# Side-chain recognition between an antibody Fv and a bacterial glutaredoxin family protein

Target, a glutaredoxin family protein: MANFTRVEGKDKGRIELYAISTCVWCKKARNLLDERGVEYFYIYVDLLESEENSKIKEDIKKWNPLCSFPTLIFDGERCVVGFDEGKILKELG

Starting Fv: VH: EVKLEESGGGLVQPGGSMKLSCAASGFNFKFHPMDWVRQSPEKGLEWVAEIEPKARNYAIHYAESVKGRFTVSRDDSKSSVYLQMNSLRAEDTGIYYCSGVQLAYWGQGTLVTVSA VL: QVVLTQSPGIMSASPGEKVTITCSASSSVYNVYWFQQKPGTSPKLWIYSTSQLVSGVPARFRGSGSGTSYSLTISRMEAEDAATYYCQQEYNDIITFGGGTKLEIK

The predicted pose of the binder on its target:
């Protein structure tokens, strides 16, 4: 359905990043994951076509009712809202 | 629509006990840490406790001021979080809020008055 | 634990004035969050991750800072902005709030 981009790295579980392509905090989130060398999947919601954008925002709202960016989902069961370096590092172990 | 509703507050004597409840809806409750925060005129907002989701083994963190006296718990099947307060002191008086989604959403609060 | 010191404790501003509220941390933190509270209501998350406005917060609000020094700025005070503002942070699983800044309209 939605096309996440995979970034190769160490398997620390499934890490999904919902982002906006022009968002500074989303760039910081990617930089942190890249520095840690972990595998993750990301999608730029603003680059999706209208129908797909609406559908993915509904999914985000079940995790993060603010529908703010970045939103990170760990193993399909834990959510970090915004660029929270401390919480993200905690999830990466 | 996110909803958080606290209940169980009231008047209690020093040294007494009280249990607060918070019912949540409108988000994936079982995947989020849940927090208790209290407010008094003297201290303003003061974080009390957090209980993490099952995926984090329900890890619990307490403010030093309540450690050993308060116990936080959750029931994911009921989308509820609880605060058991023991050995209550006058300085525990305040409005107790339940909060979720990294403190983005707050209930209306429940008043706890600890007075002789 | 990290102590957040807000300044000033109380201030007044006329409509149209620029307002700056500061939040100083006793040691370096990752981010500061800001809450707005009006009498008789619960705190509302206003600014998250230091500088990101919650949807619906007027564009006249700005958050900034890093390390130990953070601020909330209102470019042009409006009557509806009168409230108490709290900063908040989390470090090593411990959450602390600033003492609050009561902002009044002149």

The site spanned the target's strand from E77 to V81, the loop and helix running on to E91, a patch from K62 to S68, and W25. Binder residues carry H: or L: for the heavy or light chain, and target residues have no prefix. Numbering is sequential along each chain. Each variant was compared with the parent, the best design up to that point. Nothing here was measured; all structures and effects are predictions.

## 1. H:F27W + L:N31K

H:F27, in CDR-H1, rested against P65, while L:N31, in CDR-L1, hydrogen-bonded to the F83 backbone. Predicted binding deteriorated after the two substitutions. The variant could not be placed reliably on the target. Extra bulk or a lost hydrogen bond may have been responsible, but the two effects could not be separated.

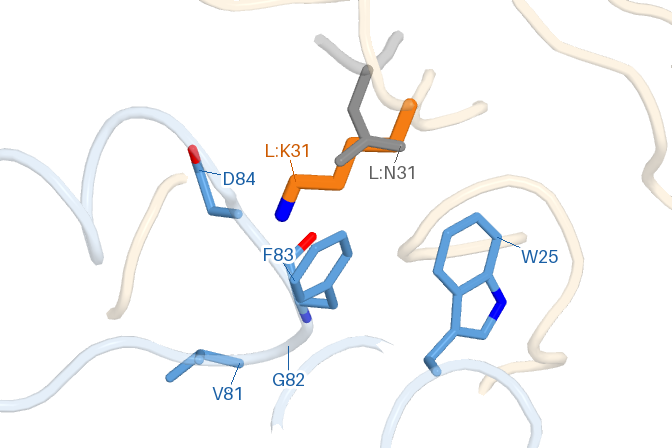
L:N31K near F83 and D84, with the old side chain gray, the new one orange and target residues blue. Here and below, any dashes link polar atoms that lie close in one sampled model; the discussion ignores those that don't recur across predictions.

## 2. H:V101H

H:V101, in CDR-H3, made a nonpolar contact with P65. All told, the variant was predicted to bind much more weakly. Its binding geometry was uncertain, but a larger, polar imidazole plausibly fitted poorly against the proline ring.

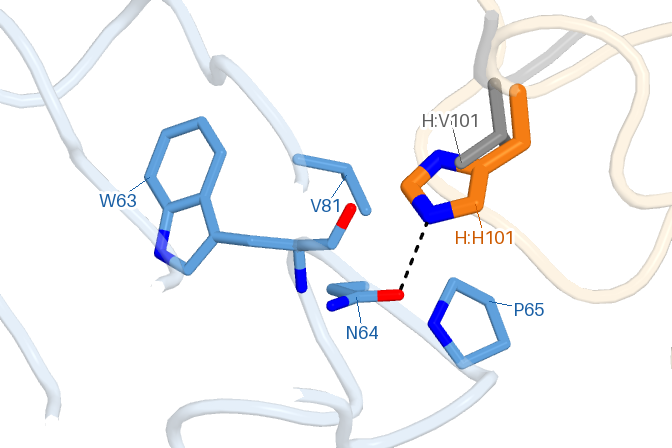
H:V101H near W63, N64 and P65.

## 3. H:R56Q + L:Q52N

H:R56, in CDR-H2, lay against R78 and K90, close to the lysine's like charge. L:Q52, in CDR-L2, touched W25 and hydrogen-bonded to the F69 backbone. The variant bound far worse in the model, and no dependable arrangement emerged. Both substitutions shortened a side chain, and any relief of repulsion was apparently outweighed.

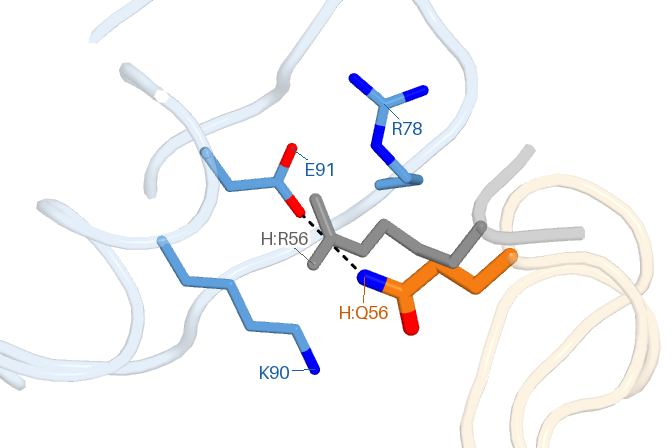
H:R56Q near R78, K90 and E91.

## 4. H:R56F

Here the arginine beside R78 and K90 was replaced alone, by phenylalanine. Computed binding deteriorated sharply, leaving the position of the Fv unresolved. Both variants lacking this arginine had fared badly, suggesting that its reach or charge was useful despite its positive neighbours, perhaps because E91 was also nearby.

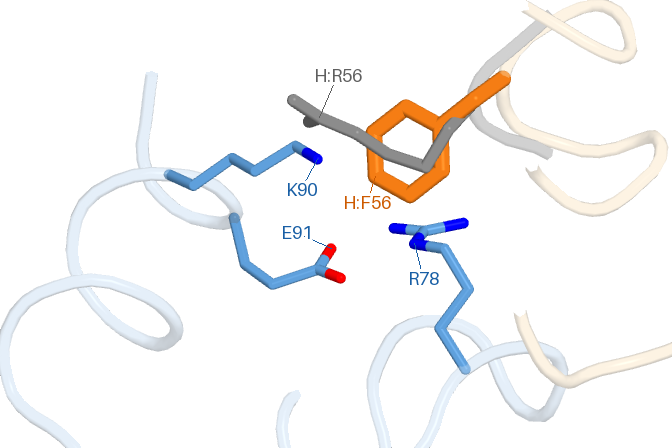
H:R56F near R78, K90 and E91.

## 5. H:F27I + H:E52K

H:F27 covered P65, and H:E52, in CDR-H2, formed a salt bridge with K90. Overall, this variant was expected to bind much more weakly, and it had no well-defined complex. Setting a lysine opposite K90 was a plausible cause, although loss of the aromatic ring could also have contributed.

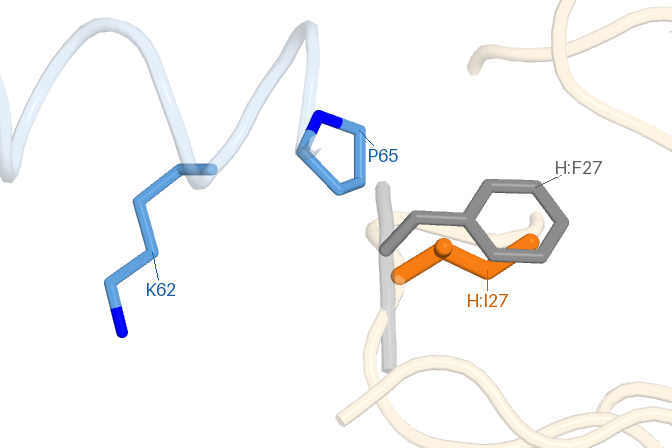
H:F27I near K62 and P65.

## 6. L:Y48E

The framework residue L:Y48 hydrogen-bonded to S68 and lay against both S68 and G82. The glutamate variant was predicted to bind worse. Its contacts could not be assigned with confidence; a shorter, negatively charged side chain may have been ill suited to this stretch of surface.

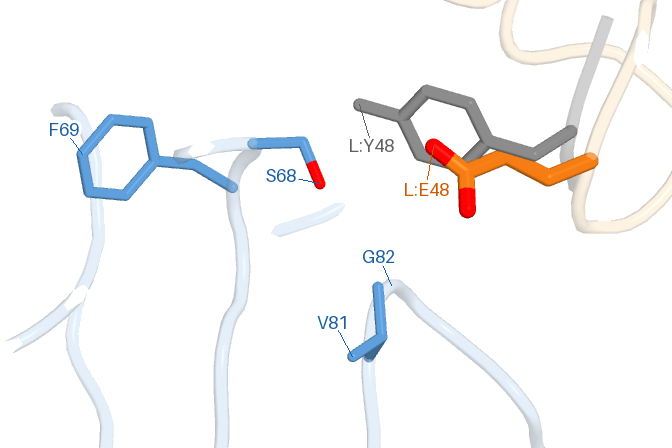
L:Y48E near S68, V81 and G82.

## 7. H:A55L + L:Y30L

H:A55, in CDR-H2, sat against E77 and R78, and L:Y30, in CDR-L1, against E85 and G86. Modelled binding deteriorated greatly with the two leucines, and no trustworthy orientation was found. Crowding at the strand or loss of the tyrosine's broad face could each have accounted for it.

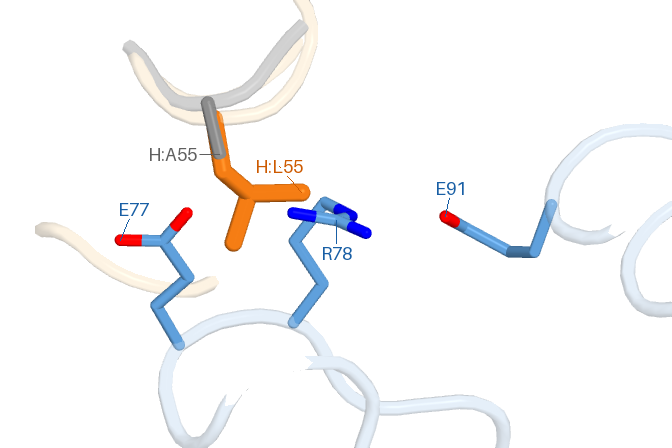
H:A55L near E77, R78 and E91, with the variant superimposed on the parent's pose.

## 8. H:N28W + H:A55S

H:N28, in CDR-H1, touched K62 and made both side-chain and main-chain hydrogen bonds to its backbone. H:A55 adjoined E77 and R78. Taken together, the substitutions gave stronger predicted binding, and the variant became the parent.

The tryptophan gave up the hydrogen bonds but spread across K62 and W63. The serine kept alanine's contacts and added a hydrogen bond to R78. Elsewhere, L:Y30 reached L89, while H:H32 lost contact with C79. Broader packing and a compact polar group both seemed reasonable contributors, though neither was tested alone.

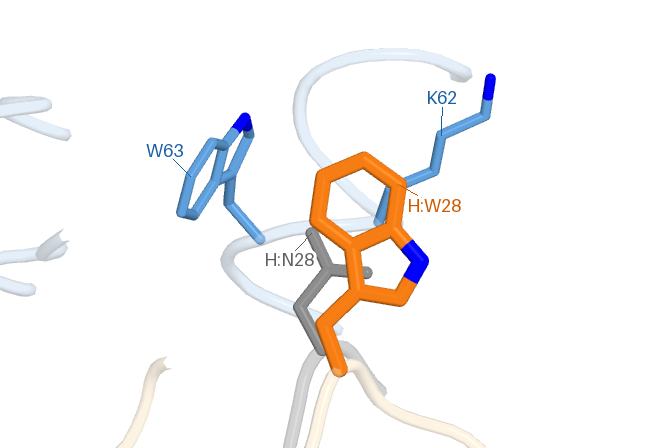
H:N28W near K62 and W63.

## 9. L:Y48R

The tyrosine contacting S68 and G82 was next replaced by arginine. This variant bound better in the calculation and was carried forward.

Arginine preserved the hydrogen bond to S68 and packed against V81 instead. H:H32 regained C79, while L:S51 lost a hydrogen bond to W25. Set beside the glutamate result, this suggested that the position suited a long hydrogen-bond donor and did not need a ring. No salt bridge appeared, so the role of charge remained uncertain.

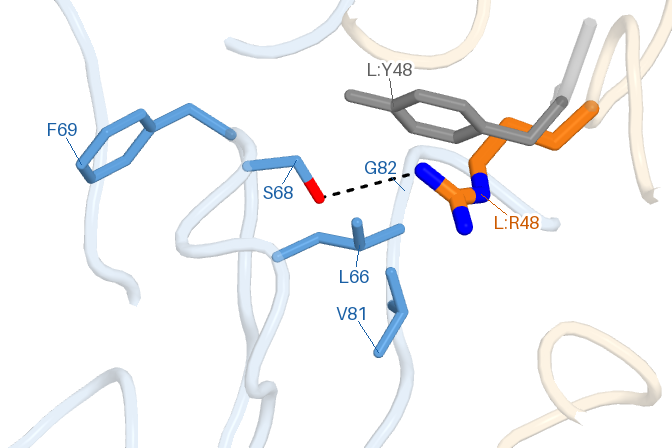
L:Y48R near S68, V81 and G82.

## 10. L:S51Y

L:S51, in CDR-L2, touched W25 in the parent. Predicted binding remained comparable with tyrosine in its place, and the serine was retained. The ring also lay against W25 but found no further partner, which may explain why its size brought no advantage.

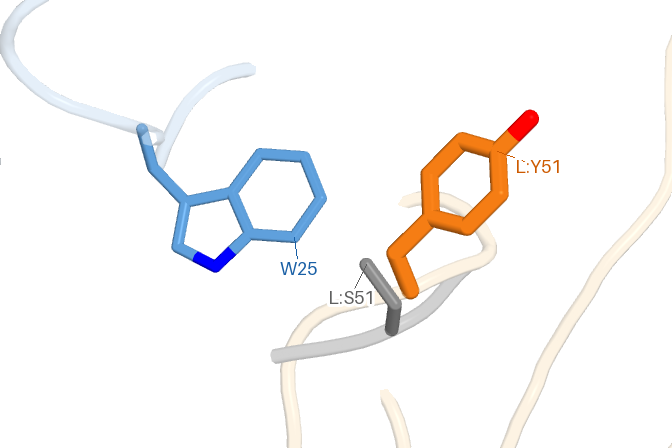
L:S51Y near W25.

## 11. L:D93L

L:D93, in CDR-L3, formed a salt bridge with K90. On balance, the leucine variant was predicted to bind much more weakly. Leucine still touched K90, but the ion pair was gone, as was the contact between H:H32 and C79. Nonpolar packing on the lysine was apparently a poor substitute for pairing with its charge.

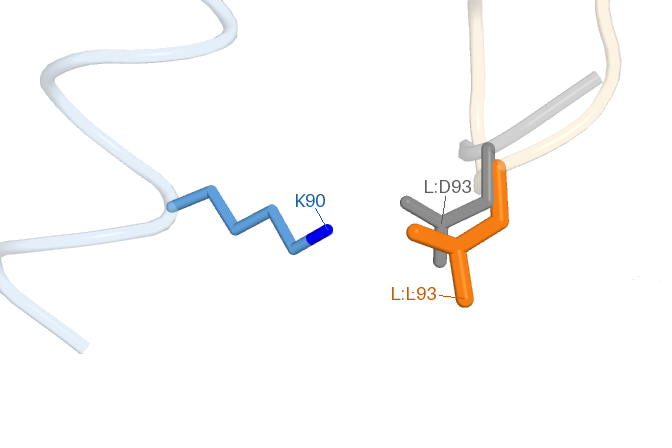
L:D93L near K90.

## 12. H:Q102I

H:Q102, in CDR-H3, lay against V80, V81 and K87 and hydrogen-bonded to the V81 backbone. The isoleucine variant was computed to bind far worse, with no reliable placement. Although the valines might seem to invite a hydrophobic partner, isoleucine's branched side chain could not satisfy the backbone, a likely reason for the loss.

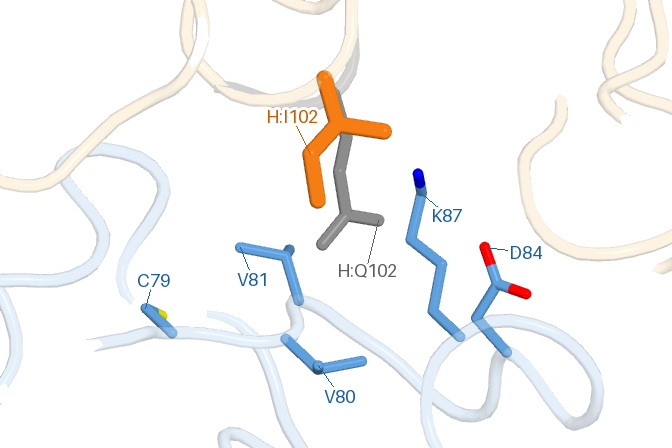
H:Q102I near V80, V81 and K87.

## 13. H:F31R

H:F31, in CDR-H1, packed against W63 and E77. Predicted binding improved with arginine, and this variant became the parent. The new side chain kept both contacts and added a salt bridge to E77. It probably suited this mixed surface because it could lie along the tryptophan while offering a charged tip to the carboxylate.

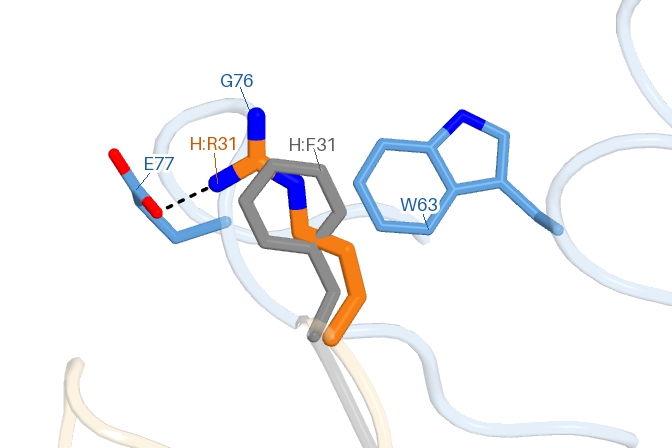
H:F31R near W63 and E77.

## 14. L:S49L

L:S49, in CDR-L2, hydrogen-bonded to the F83 backbone. All told, the leucine variant was expected to bind much more weakly.

Leucine touched G82, F83 and D84 but made no hydrogen bond. Contacts formed between H:V101 and P65 and between L:R48 and L66, while H:Q102 lost V80. The added packing seemingly could not repay the cost of covering a polar backbone group without a partner.

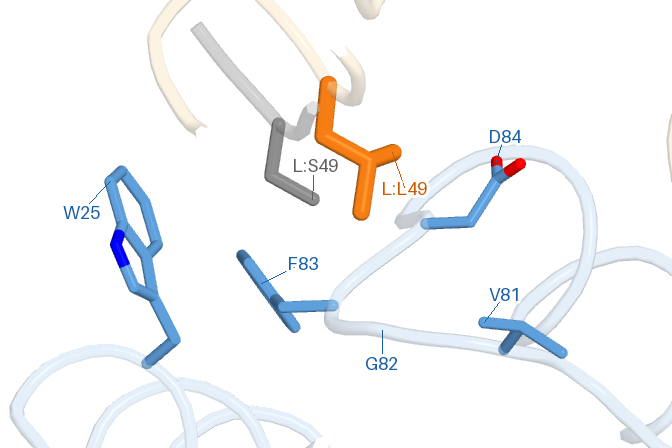
L:S49L near G82, F83 and D84.

## 15. H:P53R

H:P53, in CDR-H2, only grazed R78. The arginine variant bound far worse in the model, and its pose was indeterminate. So slight a contact did not explain the result. Proline may have held the loop in shape, or the new charge may have been repelled by R78.

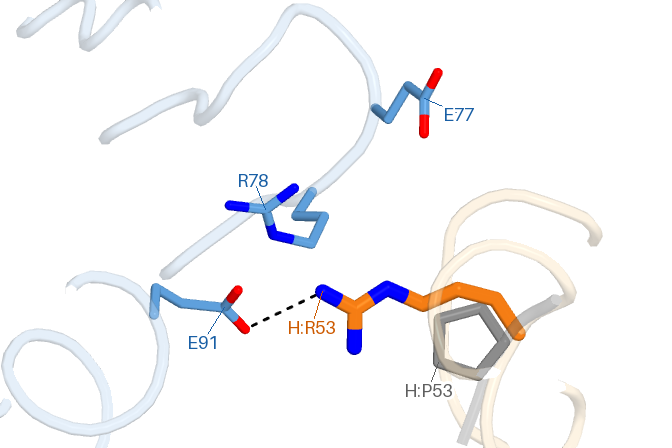
H:P53R near E77, R78 and E91.

## The resulting design

The best design was variant 13, carrying H:N28W + H:F31R + H:A55S + L:Y48R. It was predicted to bind far better than the starting Fv, with a confidently modelled interface.

Final Fv: VH: EVKLEESGGGLVQPGGSMKLSCAASGFWFKRHPMDWVRQSPEKGLEWVAEIEPKSRNYAIHYAESVKGRFTVSRDDSKSSVYLQMNSLRAEDTGIYYCSGVQLAYWGQGTLVTVSA VL: QVVLTQSPGIMSASPGEKVTITCSASSSVYNVYWFQQKPGTSPKLWIRSTSQLVSGVPARFRGSGSGTSYSLTISRMEAEDAATYYCQQEYNDIITFGGGTKLEIK

In this complex, H:R56 formed a salt bridge with E91, and L:S51 again hydrogen-bonded to W25. The contacts seen earlier for L:R48 were not evident, so the reason for its benefit remained tentative.

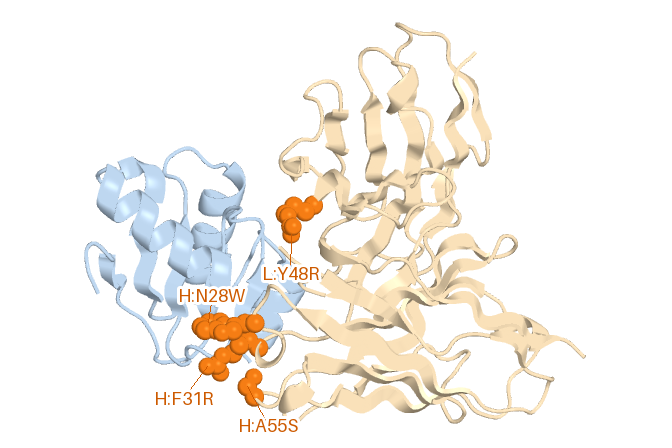
The final complex, with the target pale blue, the binder pale orange and side chains differing from the start as orange spheres.

## What this target wants from a binder

The predictions favored complementary charges around the strand and helix: H:R31 opposite E77, H:R56 opposite E91, the acids H:E52 and L:D93 at K90, and L:E90 at K87. They also favored polar partners for the exposed backbone, with H:Q102 at V81 and L:S49 at F83.

Aromatic side chains at H:27 and H:28 covered P65, K62 and W63, and a small hydroxyl at H:55 met R78, although the evidence for these came from paired substitutions. Arginine was preferred at L:48, while L:51 accepted either serine or tyrosine.

The predictions argued against trading a salt bridge or a side chain's hydrogen bond to the V81 or F83 backbone for aliphatic packing. They likewise disfavored an acid at L:48, phenylalanine at H:56, and the larger polar replacements tried for H:V101 and H:P53.